The target is the host attachment protein from Hydrogenophilus, or possibly one domain of it.

Target sequence: MKKTWVVVANASTAKIYQALNAKGELALITTLSHPESRLRNQDLVTDKQKEHHNGGAATPHDGERISPKAVEAQRFAHEIAAYLKEGRVQQQFERLIVAAAPQFKGVLIAALDAATAKLVEKSIDKDYTQEDERTLGERLAESIRYAA

Starting nanobody (VHH), numbered sequentially along the chain: QVQLVESGGGLVQAGGSLRLSCAASGRASSIKVAGWFRQAPGKEREFVAAIRWSSGSTYYADSVKGRFTISRDNAKNTVYLQMNSLKPEDTAVYYCAAVKFGIDGVANSLAYHYWGQGTQVTVSS

Predicted complex (target, then binder):
Amino acid sequence: MKKTWVVVANASTAKIYQALNAKGELALITTLSHPESRLRNQDLVTDKQKEHHNGGAATPHDGERISPKAVEAQRFAHEIAAYLKEGRVQQQFERLIVAAAPQFKGVLIAALDAATAKLVEKSIDKDYTQEDERTLGERLAESIRYAA
Amino acid sequence: QVQLVESGGGLVQAGGSLRLSCAASGRASSIKVAGWFRQAPGKEREFVAAIRWSSGSTYYADSVKGRFTISRDNAKNTVYLQMNSLKPEDTAVYYCAAVKFGIDGVANSLAYHYWGQGTQVTVSS
């Protein structure tokens, strides 16, 4: 079986697992967290963001602004992508299964570099971050087996 | 991106002390967690100690608590393991490991991206 990692994520939490066998048994590698994604947009405005928006550019350009909450989700997706890239470069996995909250999965996949994205053999629009390892393994066993 | 080089290993009598060093180079300023693992002949690699770079929080395997101390020098990008009251059971190759992310479960070797080549520690009775 190819070395397989499973990533389950939403905009604030990602859990990364190694698949131990084709039966879907998982071992947690680590949890990454971005609690800023749970803040309201008004709570995310900072002095730096305020200074940036006020620094000589008084009129915002049409279509160039994104919400502070979307910025935090993008930041977290890039952190996850960077962790996965380092693991790929260090040959820690050859195959990737991604399950993420629907609003976040697209952001996460878009943040992956091309070589890492090629290793994604399945993506699922589900937030499994609250599932225990046994239940998660049962849900993903077929995906782990067939992608092997 | 990050290269890790261990030094300070050697032969020592039981009850003695050694200090291991792990010099990080390349993009080493981005390290968030560093640790020491060891592997005795015929055994699995096991956790020894870890340190979180920003907070200085330290973590130890039960078998080394009270005897070993992990520390860091941010200016030199170097991690140290002071090993006191050494026992023959401490005989192993000691590996430095690092990761550029705030991982959970610092005892899990799978979470670390960068590894040194190891330094031998031999404790004779």

None of these binders has been made or assayed, so every structure and every effect on binding is a computed prediction.

The first design makes two replacements in the binder's CDR3 loop, N to K at position 108 and Y to N at position 114, and is expected to be a much weaker binder than the starting nanobody. Originally, N108 hydrogen bonds to the backbone of the target's strand residues L28 and I29, and Y114 hydrogen bonds to E86 on a target helix. The variant cannot be placed reliably on the target. Both replacements alter a side chain's reach, so either could be responsible.

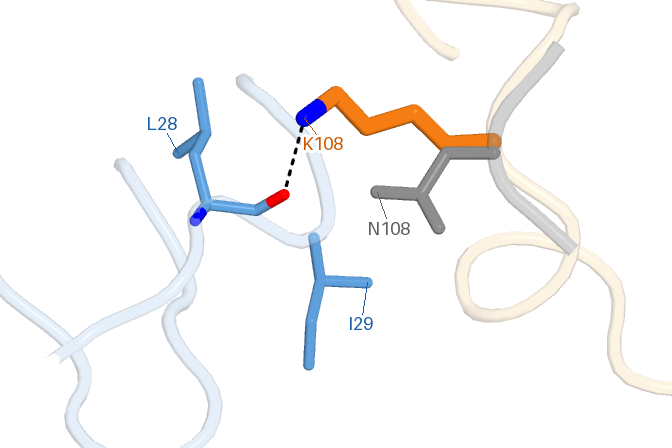
N to K at position 108 is shown beside target L28 and I29, with the old side chain gray, the new one orange and the target's residues blue. Only one of the repeated predictions is pictured each time, with dashes for its possible hydrogen bonds; the description keeps to bonds found in a majority of the models.

Replacing A with I at position 111 of the starting nanobody is predicted to diminish binding sharply. The binder's A111 rests against target I29 while its backbone hydrogen bonds to target Y83, so it lies close to both strand and helix. With isoleucine, no dependable binding geometry emerges. The space probably suits a methyl group and cannot take a larger, branched side chain.

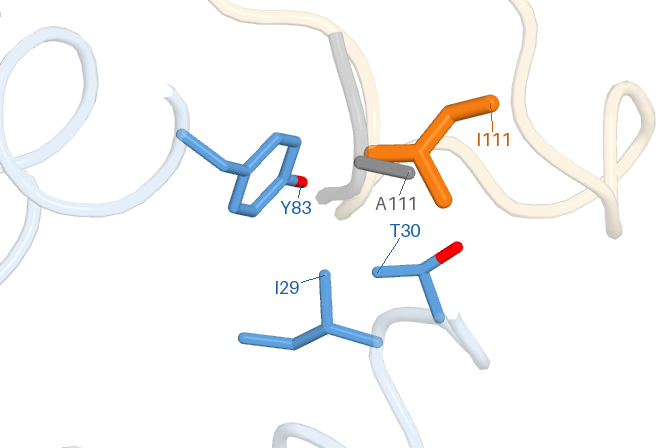
A to I at position 111 is shown with target I29, T30 and Y83.

With F to L at position 101, the next design is expected to be a weaker binder than the start. The binder's F101 lies across target helix residues E79, A82, Y83 and E86. Leucine keeps the first three contacts but loses E86. Elsewhere, binder V99 gains contact with target Y83 and binder D104 hydrogen bonds to target S33, without making up the difference. A broad, flat ring seems to cover this helix face better.

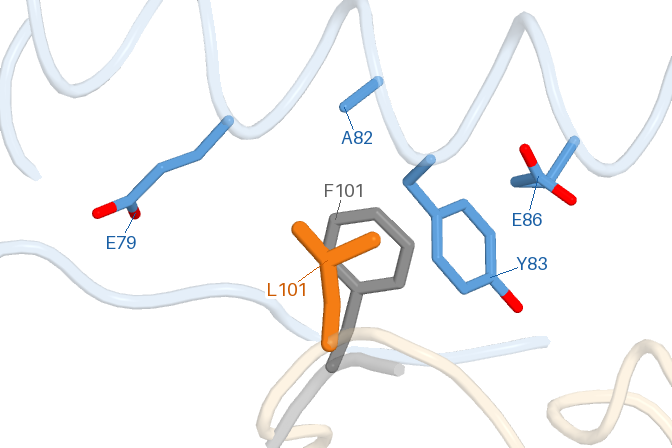
F to L at position 101 is shown against target E79, A82, Y83 and E86.

H to K at position 113 is predicted to diminish binding greatly. The binder's H113 hydrogen bonds to the backbone of target Y83 and nestles against Y83 and E86, whereas the lysine variant has no trustworthy placement. Lysine might look like a good partner for the nearby glutamate, but a flexible charged chain is apparently a poor substitute for a compact ring that can both fill space and donate a hydrogen bond.

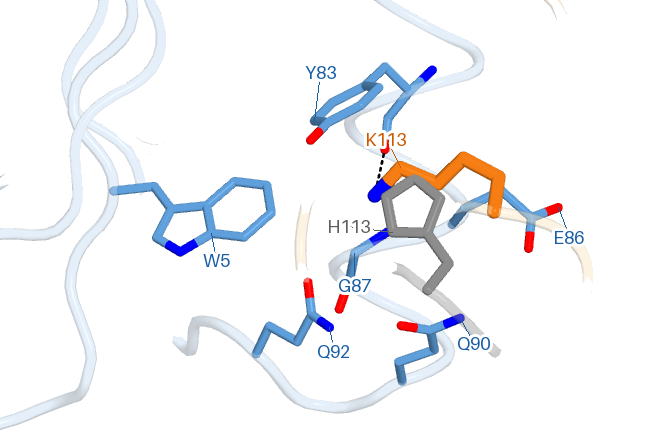
H to K at position 113 is shown among target W5, Y83, E86, G87, Q90 and Q92.

A design combining D to T at position 104 with N to D at position 108 is expected to bind far more weakly than the start. The binder's D104 touches target T31 and makes a backbone hydrogen bond to target T30, while N108 bonds to the backbone of the same strand. The new contacts are too uncertain to describe. Aspartate lacks the donor group of asparagine, which could matter next to backbone carbonyls, but the two replacements cannot be judged separately.

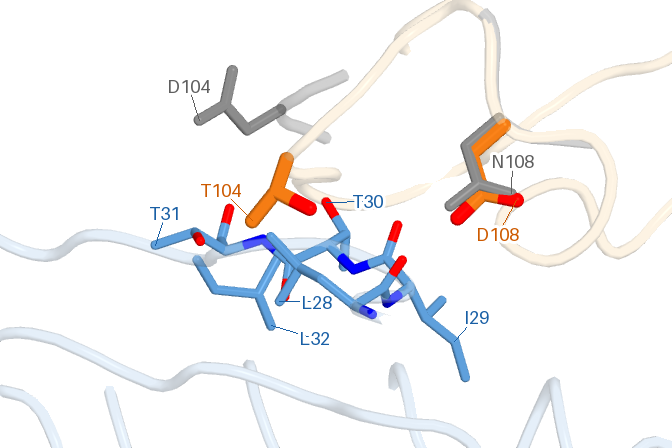
D to T at position 104 and N to D at position 108 are laid onto the earlier design's pose, beside target L28 through L32.

Y to H at position 114 is predicted to boost binding. Like the tyrosine, the binder's new histidine hydrogen bonds to target E86, and it also settles against E86 and Q90. The smaller ring may sit closer to the helix while keeping the polar link. The gain comes even though binder F101 loses its contacts with target E79 and E86. This design becomes the current lead, and H114 is carried forward.

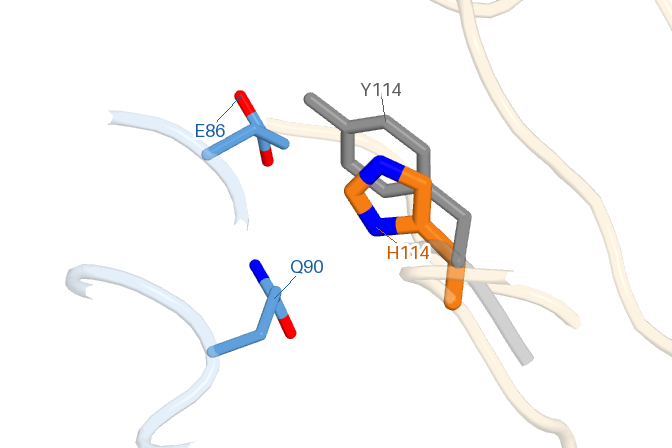
Y to H at position 114 is shown with target E86 and Q90.

Pairing K to N at position 100 with N to D at position 108 gives what is expected to be a much weaker binder than the current lead. The binder's K100 leans on target E86 and forms a salt bridge with it, which neutral asparagine cannot do. Binder position 108 again loses its donor beside target L28 and I29. No reliable complex is obtained, and although aspartate at 108 has now appeared in two large setbacks, neither isolates it.

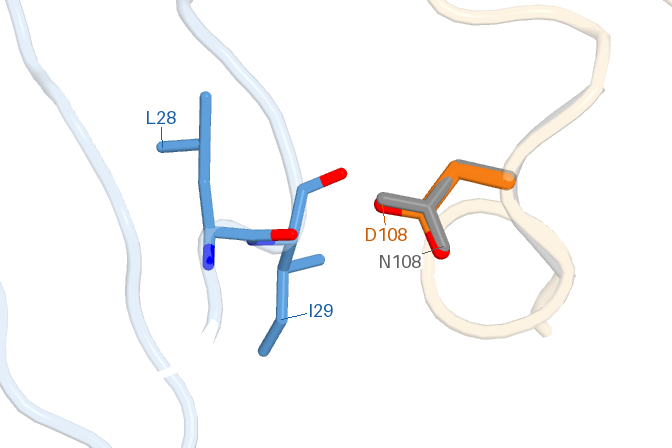
N to D at position 108 is laid onto the earlier design's pose, next to target L28 and I29.

Together, D to N at position 104 and L to F at position 110 are predicted to diminish binding severely. In the current lead, binder D104 makes a backbone hydrogen bond to target T30, and binder L110 makes a hydrophobic contact with target I29. The variant finds no well-defined position. A rigid phenyl ring may crowd the strand, or the loop may depend on the aspartate's charge; this design cannot tell us which.

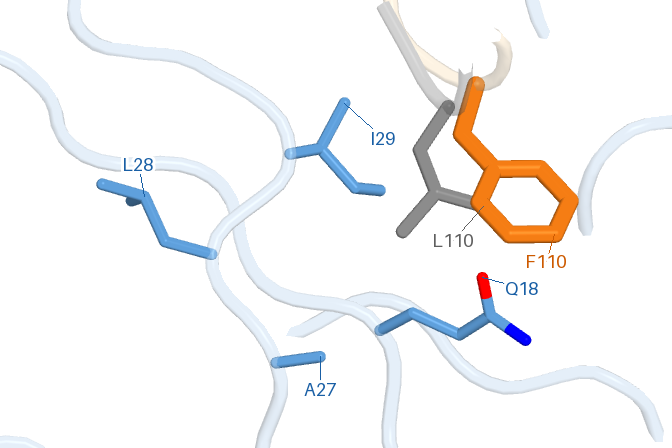
L to F at position 110 is shown near target Q18, A27, L28 and I29.

The design with I to Y at position 103 is expected to be a far weaker binder. In the current lead, binder I103 only grazes target T30 and Y83, yet tyrosine leaves the whole binding arrangement in doubt. Such light contacts do not explain so large an effect. Possibly there is no room for a long aromatic side chain between strand and helix.

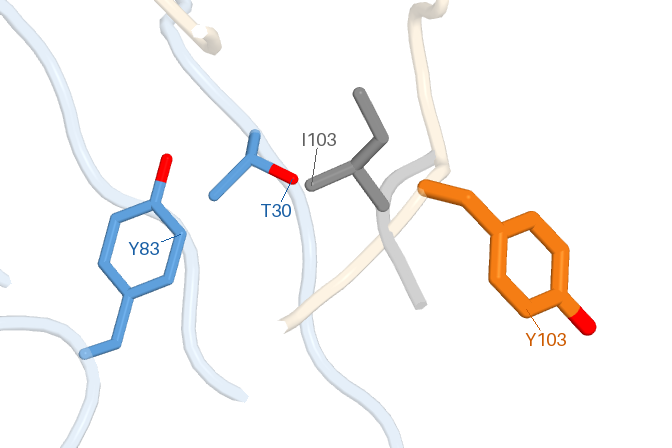
I to Y at position 103 is shown with target T30 and Y83.

K to F at position 100, made along with G to N at position 102, is predicted to boost binding. The binder's F100 still lies against target E86 but gives up the salt bridge, and R27 in the binder's CDR1 now forms one with that glutamate. Binder G102 had brushed target L32, while N102 has no consistent partner. Binder F101 regains contact with E86, and H114 no longer presses against it.

One reading is that the ring covers the glutamate's nonpolar stem while arginine takes over the charge pairing, though neither replacement can be credited alone. Both are carried forward in the new current lead.

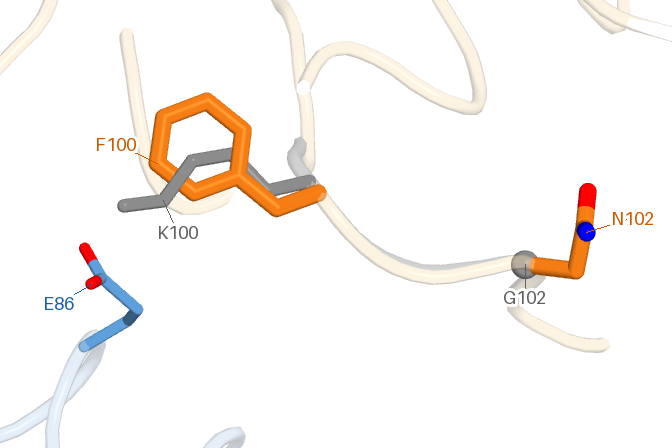
K to F at position 100 and G to N at position 102 are shown with target E86.

Next come R to N at position 27 and H to F at position 113, which yield an expected weaker binder. Binder N27 makes no lasting target contact, so the salt bridge to target E86 is gone. Binder F113 touches more of the target than histidine did, adding W5, G87 and Q90 to Y83 and E86, but cannot hydrogen bond to the Y83 backbone. Binder F100 also loses E86, and binder Y112 loses its backbone hydrogen bond to target Q92. The wider contact seems not to repay these combined losses.

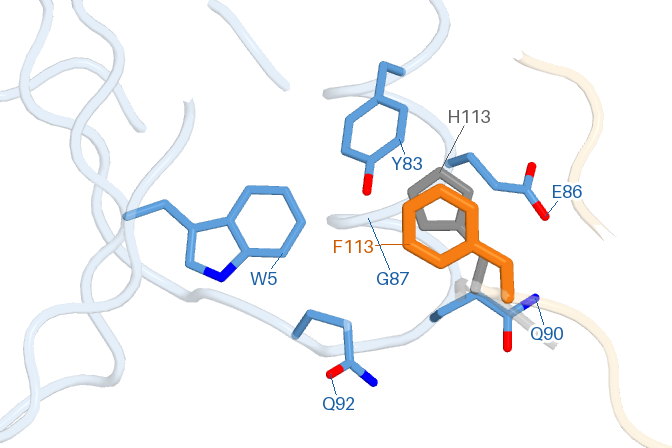
H to F at position 113 is shown among target W5, Y83, E86, G87, Q90 and Q92.

V to L at position 99 is predicted to leave binding about the same. Either binder side chain just skims target Y83. Elsewhere, binder I103 gains contact with target L32, and binder D104 trades its backbone hydrogen bond to target T30 for a bond to S33. These shifts may roughly cancel, and the current lead keeps V99.

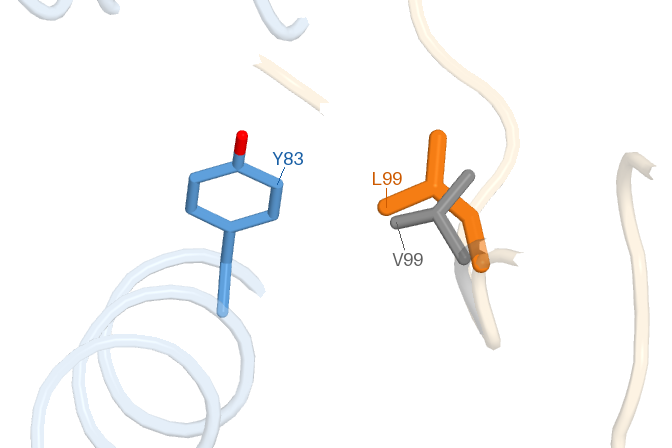
V to L at position 99 is shown beside target Y83.

A large drop in binding is predicted for F to Y at position 100 combined with N to K at position 108. The binder's Y100 lies against target E86 just as phenylalanine did. Binder K108 keeps a hydrogen bond to the backbone of target L28 but loses the one to I29. The contacts therefore point toward position 108, although an effect of the tyrosine hydroxyl cannot be excluded.

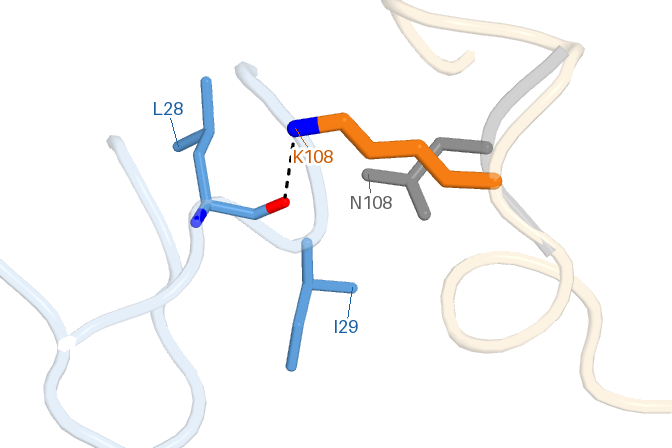
N to K at position 108 is shown with target L28 and I29.

On its own, N to S at position 108 is expected to make a much weaker binder. The binder's serine bonds to the backbone of target I29 but not L28. Binder A111 also loses contact with I29, and binder Y112 loses its backbone bond to target Q92. Asparagine's amide offers a donor and an acceptor at a fixed spacing, which probably lets it grip both strand residues and steady the loop. That would fit the results with lysine and aspartate too.

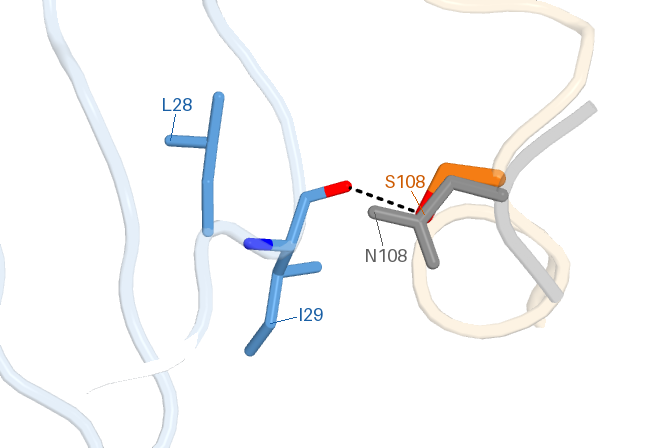
N to S at position 108 is shown beside target L28 and I29.

I to M at position 103, together with H to F at position 113, is predicted to diminish binding. Binder M103 touches target T30, as isoleucine does in the current lead. Binder F113 spreads over target W5, Y83, E86, G87, Q90 and Q92, but the hydrogen bond to the Y83 backbone is again missing, as is the backbone bond from binder Y112 to Q92. Both F113 designs share these losses, suggesting that histidine's polar ring matters more than added coverage, though phenylalanine is never tried alone.

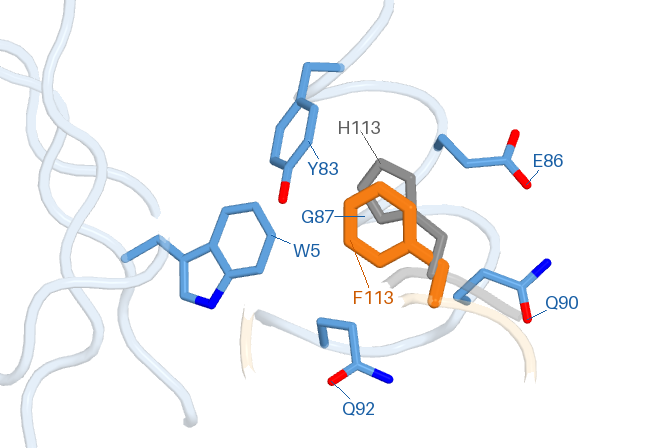
H to F at position 113 is shown surrounded by target W5, Y83, E86, G87, Q90 and Q92.

With G to N at position 105, the design is expected to be a stronger binder. Neither residue holds a persistent contact with the target. The difference appears next door, where binder D104 gains hydrogen bonds to target T30 and to both the side chain and backbone of T31. Replacing flexible glycine may favor a loop shape that presents the aspartate to these threonines. N105 is carried forward, and this design becomes the current lead.

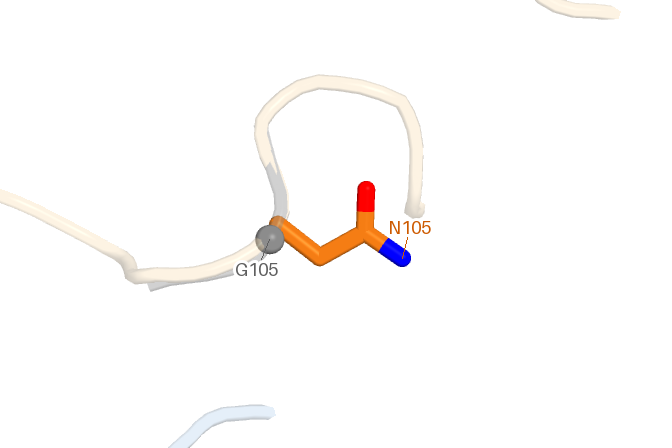
G to N at position 105 is shown, with no target residue close enough to be drawn.

Y to L at position 112 is predicted to diminish binding drastically. The binder's Y112 hydrogen bonds to target Q92, a loop residue, through its backbone, which leucine could do in principle. Yet the variant cannot be positioned with any certainty. That bond alone does not explain the result; the aromatic ring may support the shape of CDR3.

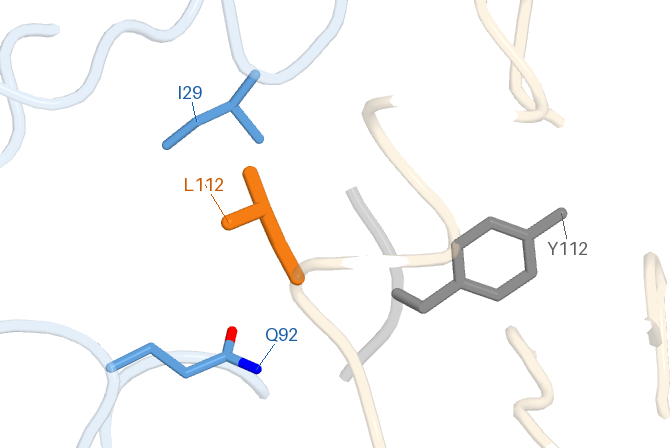
Y to L at position 112 is laid onto the earlier design's pose, with target I29 and Q92.

For Y to F at position 112, the expectation is a binder about as strong as the current lead. The binder's F112 preserves the backbone hydrogen bond to target Q92. Set beside the leucine result, this suggests that the ring matters and the hydroxyl is dispensable. The current lead keeps Y112.

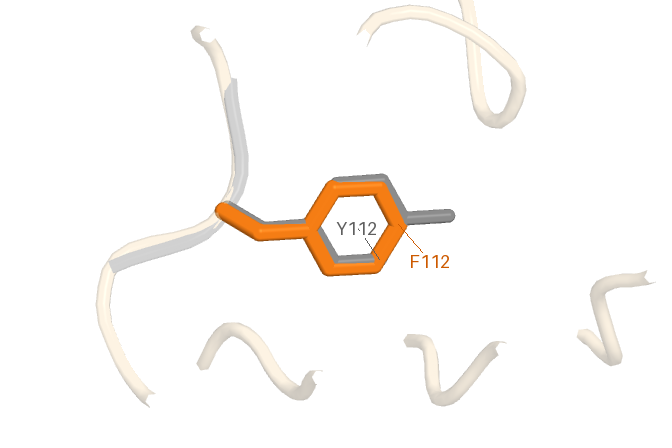
Y to F at position 112 is shown, with no target residue near enough to be drawn.

The best design overall carries K to F at position 100, G to N at position 102, G to N at position 105 and Y to H at position 114. Its interface is modelled with confidence, and it is expected to be a much stronger binder than the starting nanobody.

Final sequence: QVQLVESGGGLVQAGGSLRLSCAASGRASSIKVAGWFRQAPGKEREFVAAIRWSSGSTYYADSVKGRFTISRDNAKNTVYLQMNSLKPEDTAVYYCAAVFFNIDNVANSLAYHHWGQGTQVTVSS

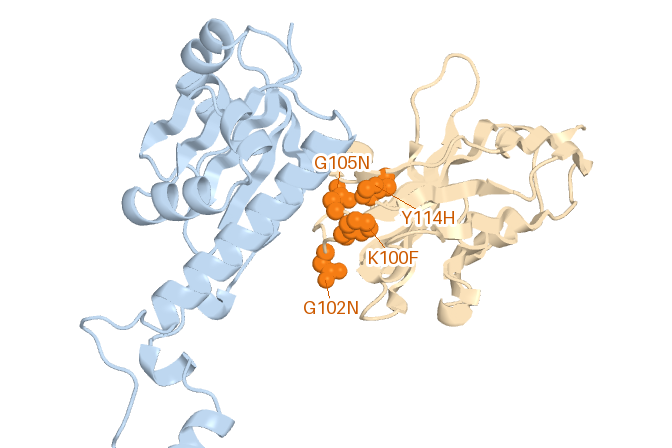
The whole final complex is shown with the target pale blue, the binder pale orange and the side chains that differ from the start as orange spheres.

For this target, the predictions favor a CDR3 that holds a helix and a neighboring strand at once. Against the helix, they favor rings: binder F101 across target E79, A82, Y83 and E86, binder H113 bonding to the backbone of target Y83 and G87, and binder H114 bonding to E86 while touching Q90. In the best design, E86 is also covered by binder F100 and paired with the positive charge of binder R27, although neither role is tested in isolation.

Along the strand, the predictions favor precise hydrogen bonding and modest size. Binder N108 bonds to the backbone of target L28 and I29, while binder D104 engages target T30 and T31, apparently helped by N105. Binder I103, L110 and A111 supply aliphatic contacts with T30 and I29. Position 112 needs an aromatic ring, and tyrosine and phenylalanine serve about equally.

The predictions argue against replacing binder N108 or H113, putting leucine at 101 or 112, and adding bulk such as tyrosine at 103 or isoleucine at 111. They give no reason to accept a larger contact area at the cost of well-placed hydrogen bonds.